# Mutating a nanobody against an ArsR family regulator

The target was an ArsR family transcriptional regulator from Actinomycetota.

Target sequence: MAQASWTFLSNYGHVLVYLAKNPDARIRDIASAVGITERSAQGIIAELENAGYVAVKRIGRRNSYRVNPAKKFRHPVEADQSIAPLLKIFS

Starting nanobody, numbered sequentially along the chain: EVQLVESGGGLVQAGGSLRLSCVASGIIPSSTYMAWYRQPPGNERDWVATIGEDDLMYADSVKGRFTVSRDNAKNTLYLQMNSLEPEDTATYYCWDVDRDIWGQGTLVTVSS

Modelled complex:
Amino acid sequence: MAQASWTFLSNYGHVLVYLAKNPDARIRDIASAVGITERSAQGIIAELENAGYVAVKRIGRRNSYRVNPAKKFRHPVEADQSIAPLLKIFS
Amino acid sequence: EVQLVESGGGLVQAGGSLRLSCVASGIIPSSTYMAWYRQPPGNERDWVATIGEDDLMYADSVKGRFTVSRDNAKNTLYLQMNSLEPEDTATYYCWDVDRDIWGQGTLVTVSS
Repeated sequence: MAQASWTFLSNYGHVLVYLAKNPDARIRDIASAVGITERSAQGIIAELENAGYVAVKRIGRRNSYRVNPAKKFRHPVEADQSIAPLLKIFS
Repeated sequence: EVQLVESGGGLVQAGGSLRLSCVASGIIPSSTYMAWYRQPPGNERDWVATIGEDDLMYADSVKGRFTVSRDNAKNTLYLQMNSLEPEDTATYYCWDVDRDIWGQGTLVTVSS
């Protein structure tokens, strides 16, 4: 896909919607799909988990991700809206 | 359109327990995400818990004290609240996340 100078979603949004469709994805798969380093993907996931948007469950030696559709967007322009509609758009 | 009605709120002493109910006027599929939110006086609504078909998620402030469950046969969502603290005082709302339908809320007051 051609590189645009900007996209409507940040990489936080990209990781979020990817995890919603790929709950058992490995870090390398997430990084490759979003077009970022594995370190950046790990950092984004950690921030999403800390803010309550993603729950991480360890199953054996792998992570399984669950996105919380009931959480609200963070920006004042987006106030009082949950992320559920965003997840549905890309489902 | 489905309507949601919360009940079970009231006045309780710190350390006490309370069970909230949220009854839907129609069928809610078992795959539907449902959530509890609360609005402390003078503050924004805060997320409390989410339940999906195979998912259970809780805010850190309520983990170990609150339990969400549902009875699909009765179209009812429950919030069992134990070890209540004055900081839990709020109007509690249930929410059908998938259909974006909110209940009217039930007031919980925890006295010290």

All structures and binding effects here were predicted rather than measured, and could be mistaken.

## Candidate 1

With isoleucine in place of both Ala35 and Thr50, the nanobody fell far short of its parent sequence in predicted binding. Ala35, in CDR1, had only grazed the target's Ala70, while Thr50, in CDR2, had packed against that residue and hydrogen-bonded to the target's Asn68. The variant could not be placed confidently on the target. Added bulk or the missing hydroxyl could have been responsible, but the two mutations could not be separated.

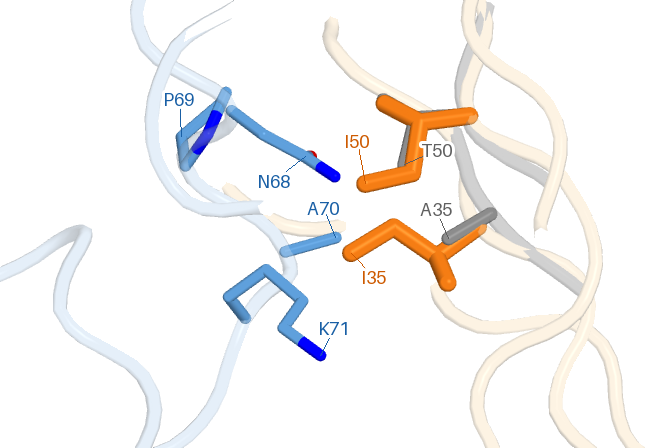
Isoleucines in place of Ala35 and Thr50, laid onto the parent's pose by target residues Asn68 to Lys71, with old side chains gray, new ones orange and the target's blue. Here and below, any dashes link polar atoms that lie close in one sampled model; only those that persist from model to model count as bonds in the text.

## Candidate 2

As for valine in place of Tyr33 and glutamate in place of Asp55, the pair loosened predicted binding. The binder's Tyr33 had rested on the target's Pro69, and its Asp55 had formed a salt bridge with the target's Arg66. No reliable pose emerged. Glutamate kept the charge at a longer reach and valine gave up a ring, and either might have mattered.

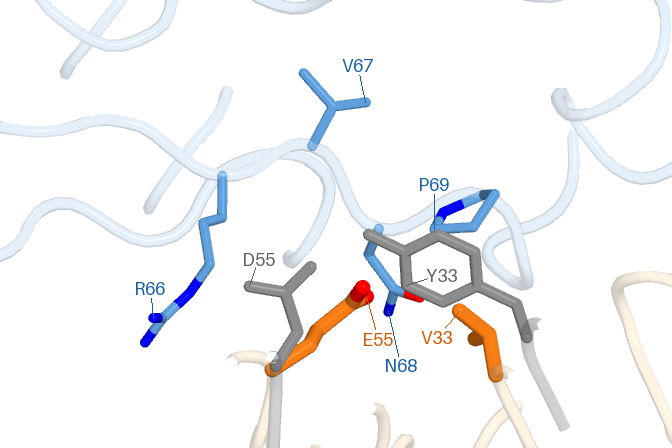
Valine in place of Tyr33 and glutamate in place of Asp55, with target residues Arg66 to Pro69.

## Candidate 3

By the model's reckoning, aspartate in place of Tyr33 made a much weaker binder than the parent sequence. The tyrosine's contact with the target's Pro69 gave way to an uncertain pose. Aromatic faces pack well against proline rings, and a short, charged side chain was probably a poor substitute on this nonpolar surface.

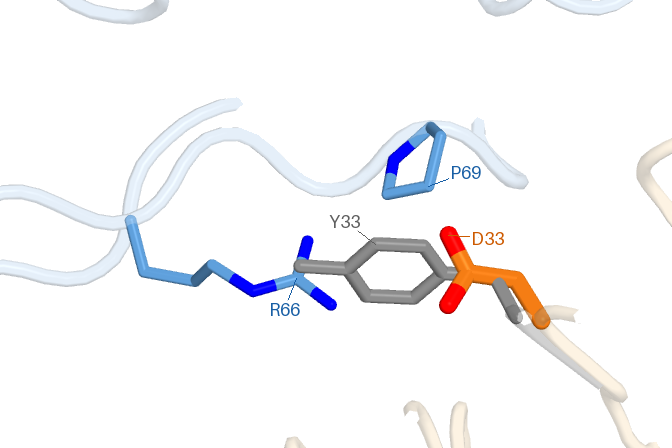
Aspartate in place of Tyr33, with the target's Arg66 and Pro69.

## Candidate 4

With valine in place of Asp55 and threonine in place of Leu56, predicted affinity rose sharply. The binder's Val55 still packed against the target's Arg66, and the salt bridge passed to the binder's Asp54, whose backbone also gained a hydrogen bond to the target's Lys57. Neither residue at binder position 56 made a steady contact.

Arginine offers both a hydrocarbon stem and a charged tip, and CDR2 now seemed to serve each with a suitable partner. Threonine could still have helped indirectly by shaping the loop. Both mutations entered the parent sequence.

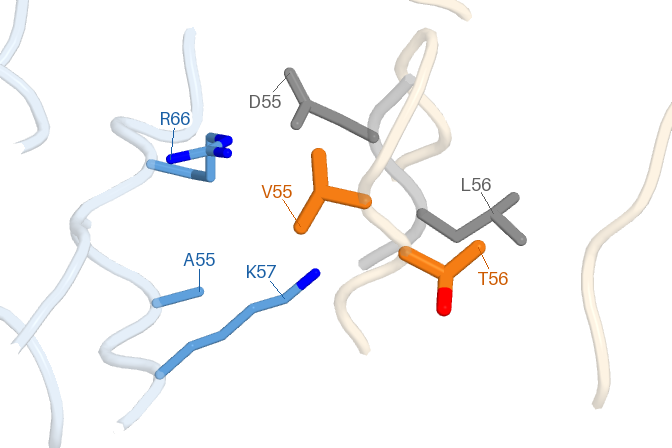
Valine in place of Asp55 and threonine in place of Leu56, with the target's Ala55, Lys57 and Arg66.

## Candidate 5

Proline in place of Val55 left the modelled binder less sticky toward the target. It packed against the target's Ala55 as well as Arg66, and the binder's Glu53 took up a salt bridge with that arginine. However, the binder's Asp54 lost both its own salt bridge and its backbone hydrogen bond to the target's Lys57. Proline's restricted backbone probably pulled its neighbor out of position.

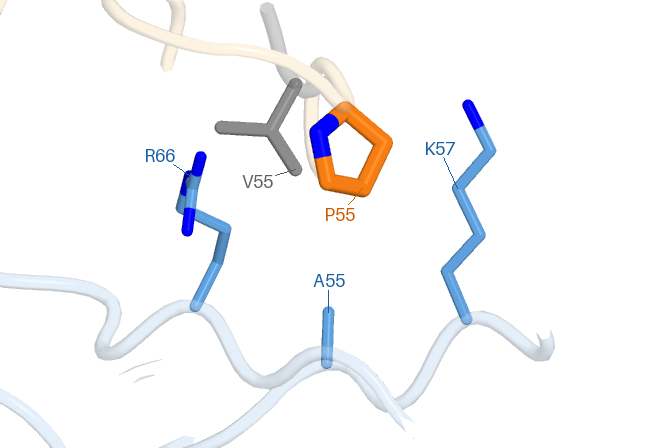
Proline in place of Val55, with the target's Ala55, Lys57 and Arg66.

## Candidate 6

Next came valine in place of Thr50, which was predicted to bind more weakly than the parent sequence. Threonine had hydrogen-bonded to the target's Asn68 and packed against Asn68 and Ala70, whereas valine merely brushed Asn68 and Pro69. New packing by the binder's Asp46, Trp47 and Trp95 did not compensate. Because valine is nearly threonine's shape with a methyl for the hydroxyl, the result pointed to the hydrogen bond.

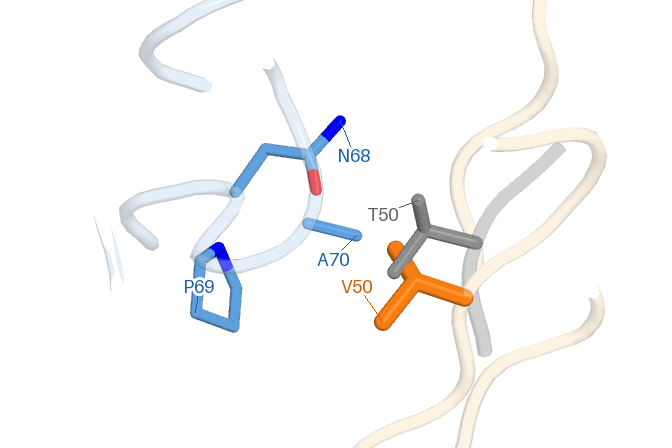
Valine in place of Thr50, with the target's Asn68, Pro69 and Ala70.

## Candidate 7

The variant with valine in place of Thr50 and glutamate in place of Asp54 badly underperformed the parent sequence in predicted binding. The hydrogen bond to the target's Asn68 was again absent, and the binder's Glu54 held neither Lys57 nor Arg66 on the target. The pose shifted, with the binder's Val55 leaving Arg66 and its Tyr33 and Asp98 engaging the target's Lys88.

The loss exceeded that from Val50 alone, suggesting that the acid at position 54 needed aspartate's shorter reach.

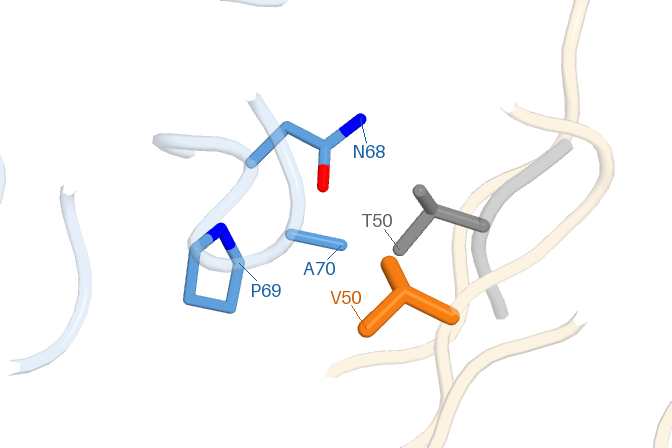
Valine in place of Thr50, with the target's Asn68, Pro69 and Ala70.

## Candidate 8

With proline in place of Ala35, the binder was expected to hold the target more loosely. Proline packed against the target's Ala70, which alanine had scarcely reached, but the binder's Thr50 lost its packing on the same residue. One contact was thus traded for another, and removing a backbone NH may also have strained the binder locally.

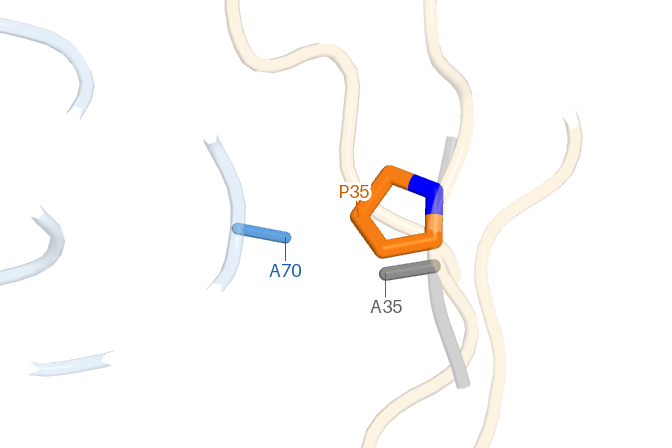
Proline in place of Ala35, with the target's Ala70.

## Candidate 9

The model rated the variant with asparagine in place of Tyr33 a weaker binder than the parent sequence. Asparagine still packed on the target's Pro69, and the binder's Asp54 added packing on the target's Arg66, so no lost contact explained the decline. A small amide presumably covered the proline less well than an aromatic ring, in keeping with the earlier valine and aspartate variants.

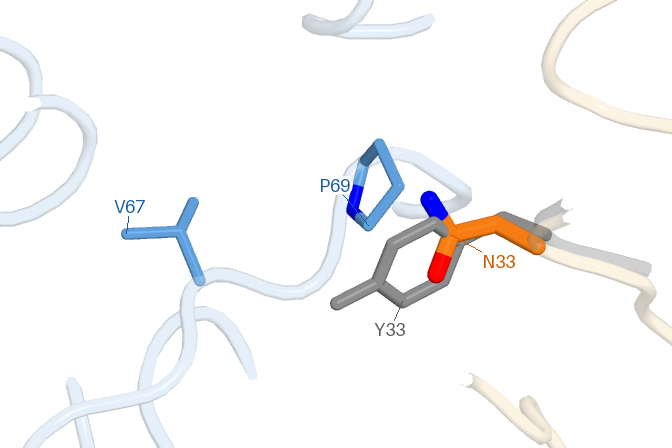
Asparagine in place of Tyr33, with the target's Val67 and Pro69.

## Candidate 10

With asparagine in place of Asp98, predicted affinity held steady. This CDR3 position had made a backbone hydrogen bond to the target's Lys88, while asparagine made no persistent contact. Apparently neither that bond nor a negative charge near the lysine contributed much. The parent sequence kept aspartate.

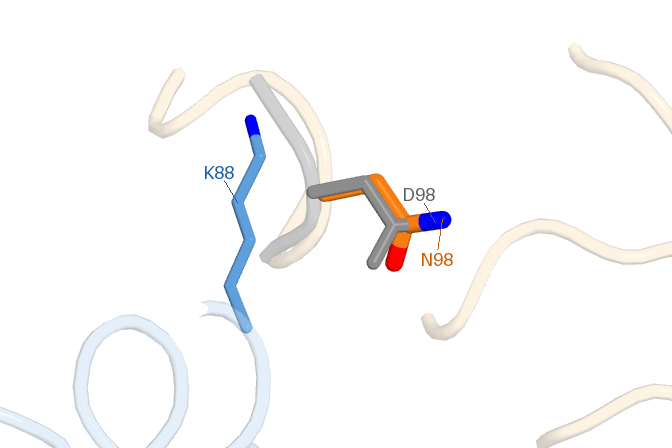
Asparagine in place of Asp98, with the target's Lys88.

## Candidate 11

Alanine in place of Thr50, together with asparagine in place of Val55, made the binder far less sticky in the model. No dependable pose was found. Alanine removed the hydroxyl that had bonded to the target's Asn68, and asparagine put a polar group where valine had lain against the target's Arg66. Both were plausible liabilities, with unknown shares in the loss.

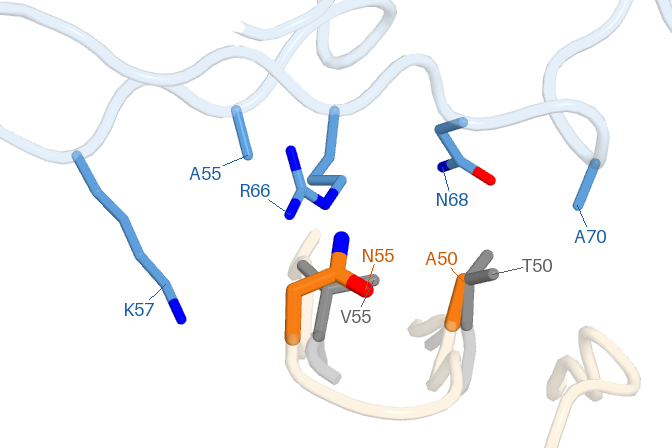
Alanine in place of Thr50 and asparagine in place of Val55, with target residues including Arg66, Asn68 and Ala70.

## Candidate 12

A variant with isoleucine in place of Val97 and serine in place of Asp98 was computed to bind about as strongly as the parent sequence. Isoleucine packed on the target's Pro69 and Ala70 just as valine had, while serine only skimmed the target's Lys88. The binder's Thr50 lost its packing on Ala70 but kept its hydrogen bond. This stretch of CDR3 seemed tolerant, and neither mutation was retained.

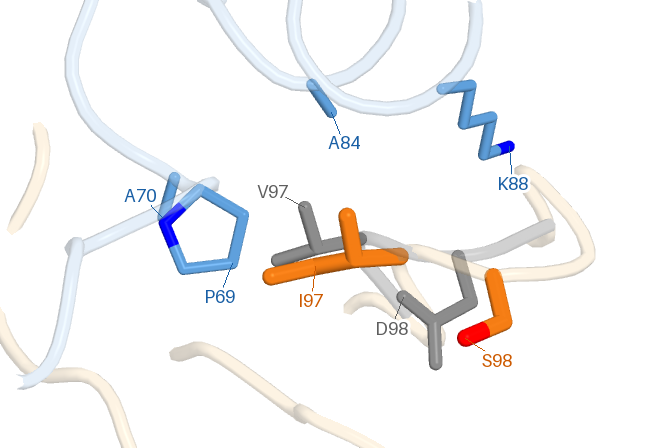
Isoleucine in place of Val97 and serine in place of Asp98, with the target's Pro69, Ala70, Ala84 and Lys88.

## Candidate 13

Predicted binding with phenylalanine in place of Thr50 and tyrosine in place of Met57 lagged far behind that of the parent sequence. The binder's Met57 had packed on the target's Ala55 and Asn68, and Thr50 had hydrogen-bonded to the latter. With both rings present, the pose became uncertain. Every earlier variant lacking Thr50 had also suffered, so this result said little about tyrosine at position 57.

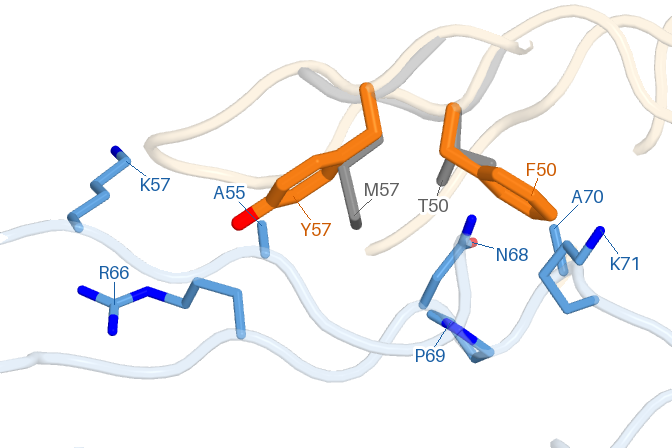
Phenylalanine in place of Thr50 and tyrosine in place of Met57, laid onto the parent's pose near the target's Ala55, Arg66, Asn68 and Ala70.

## Candidate 14

Tyrosine in place of Val97 and glutamine in place of Asp98 tightened predicted binding. Valine had packed on Pro69 and Ala70 in the target's loop. Tyrosine let go of Ala70 but stretched from Pro69 to Ala84 and Lys88 on a target helix, and the backbones of both new residues hydrogen-bonded to Lys88. Nearby, the binder's Trp95 exchanged the target's Ser82 for Pro69.

Spanning loop and helix may have helped, though neither mutation could be credited alone. Both were carried forward.

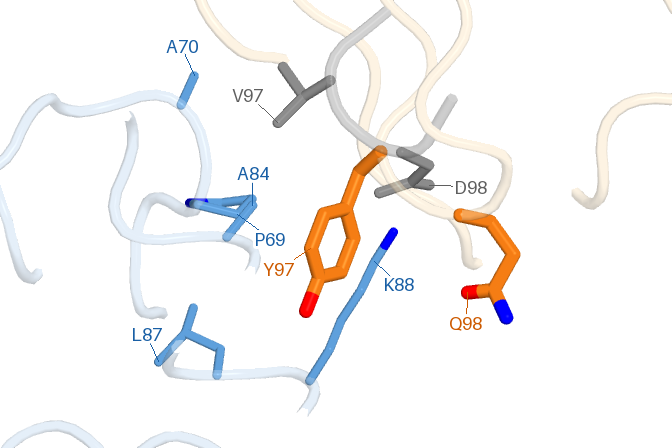
Tyrosine in place of Val97 and glutamine in place of Asp98, with target residues including Pro69, Ala84 and Lys88.

## Candidate 15

In the model's estimate, phenylalanine in place of Met57 gave a stronger binder than the parent sequence. Methionine had packed on the target's Ala55, Arg66 and Asn68. The ring kept these and also reached the target's Val54 and Val67, while the binder's Glu44 lost its packing on the target's Asp80. A flat, rigid side chain probably covered these target strands better than flexible methionine. Phe57 joined the parent sequence.

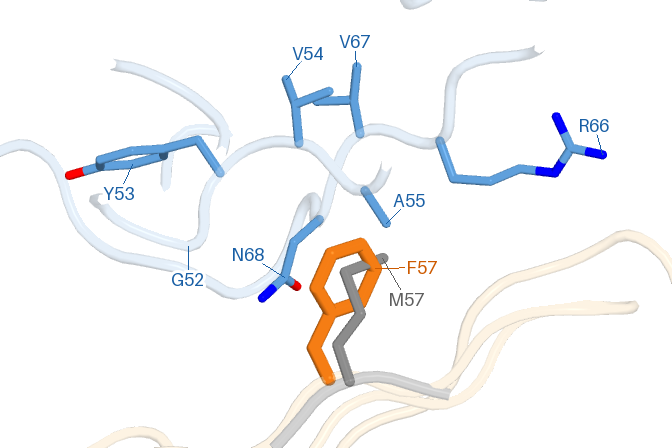
Phenylalanine in place of Met57, with target residues including Val54, Ala55, Arg66, Val67 and Asn68.

## Candidate 16

With aspartate in place of Val55 and valine in place of Tyr97, both starting residues restored, predicted affinity dropped steeply. The binder's Asp55 hardly reached the target's Arg66 and did not recover its original salt bridge. Its Val97 returned to the target's Pro69 and Ala70, leaving the helix. The pose shifted, and the framework's Arg45 and Asp46 lost their backbone hydrogen bond and salt bridge, respectively, to the target's Lys72. This comparison alone could not apportion the loss.

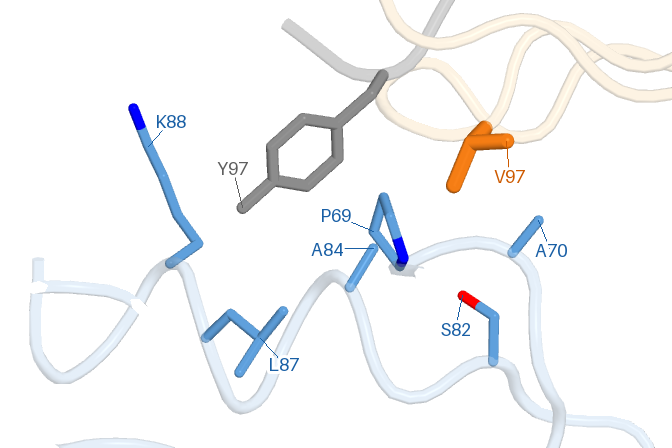
Valine in place of Tyr97, with target residues including Pro69, Ala70, Ala84 and Lys88.

## Candidate 17

Histidine in place of Tyr97 and glycine in place of Asp100 weakened the binder's predicted grip. Histidine kept tyrosine's contacts with the target's Pro69, Ala84 and Lys88, and glycine, like aspartate, only grazed Lys88. The contacts therefore offered no explanation. A more polar ring, a lost charge or a floppier CDR3 could each have contributed.

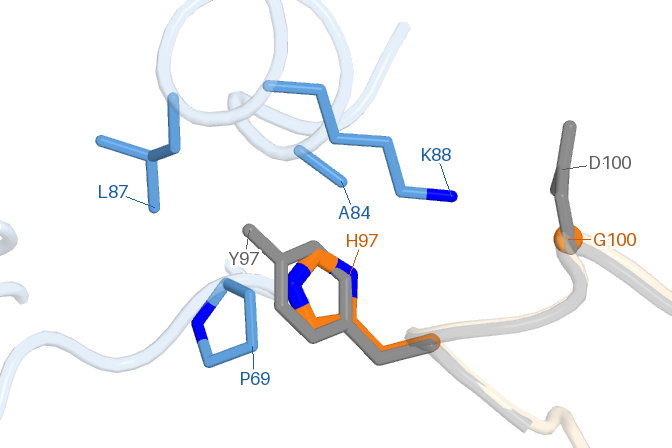
Histidine in place of Tyr97 and glycine in place of Asp100, with the target's Pro69, Ala84, Leu87 and Lys88.

## Candidate 18

Valine in place of Thr50, tried in the current parent sequence, was predicted to bind much more weakly. It lost the hydrogen bond to the target's Asn68 and sat only lightly against that loop. The binder's Tyr37 and Arg45 also lost their hydrogen bonds to the target's Ala70 and Lys72, and its Phe57 slipped off the target's Val54. The threonine hydroxyl seemed to help hold the surrounding interface in register.

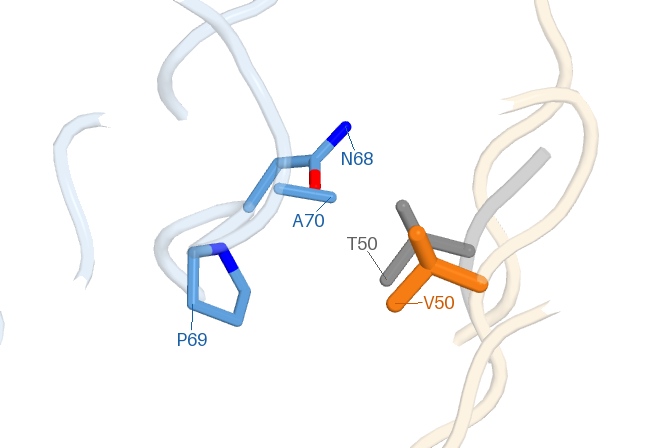
Valine in place of Thr50, with the target's Asn68, Pro69 and Ala70.

## Candidate 19

With valine in place of Tyr97 as the only mutation, predicted binding paralleled that of the parent sequence, which was retained. Valine kept the target's Pro69 but gave up Ala84 and Lys88, while the binder's Trp95 regained the target's Ser82.

Tyrosine's reach to the helix was thus apparently dispensable in this background. Candidate 16 differed from this one only by Asp55, which implicated that residue in its steep loss and supported valine's role in candidate 4.

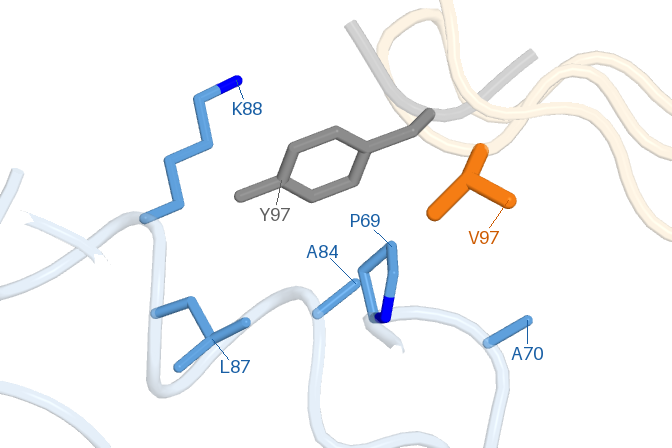
Valine in place of Tyr97, with target residues including Pro69, Ala70, Ala84 and Lys88.

## What the predictions favored

The best design was candidate 15, carrying Val55, Thr56, Phe57, Tyr97 and Gln98. It had a confidently modelled interface and far stronger predicted binding than the starting nanobody.

Final sequence: EVQLVESGGGLVQAGGSLRLSCVASGIIPSSTYMAWYRQPPGNERDWVATIGEDVTFYADSVKGRFTVSRDNAKNTLYLQMNSLEPEDTATYYCWDYQRDIWGQGTLVTVSS

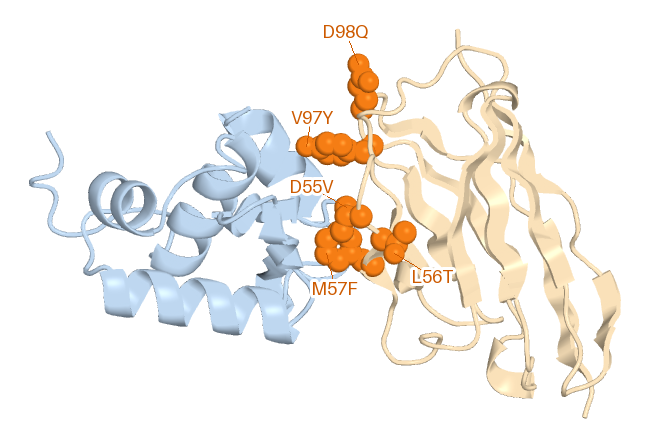
The whole final complex, with the target pale blue, the binder pale orange and side chains that differ from the start as orange spheres.

The predictions favored a binder anchored on the target's loop from Asn68 to Lys72. That meant threonine at binder position 50 to hydrogen-bond with Asn68, tyrosine at 33 against Pro69, and a small alanine at 35 beside Ala70. The binder's Tyr37, Arg45, Asp46, Trp47 and Trp95 also engaged this loop, although none was mutated.

On the target's strands, the preference was for a short acid at binder position 54 to pair with Arg66, valine at 55 to pack against that arginine, and phenylalanine at 57 to cover the adjacent surface. The binder's CDR3 was more forgiving, accepting valine, isoleucine or tyrosine at 97 against the target's Pro69 and several polar residues at 98.

The binder mutations to avoid, by these predictions, were any of the tested replacements for Thr50, small polar residues at 33, proline at 35 or 55, glutamate at 54, and aspartate at 55, however inviting the target's nearby arginine made it look.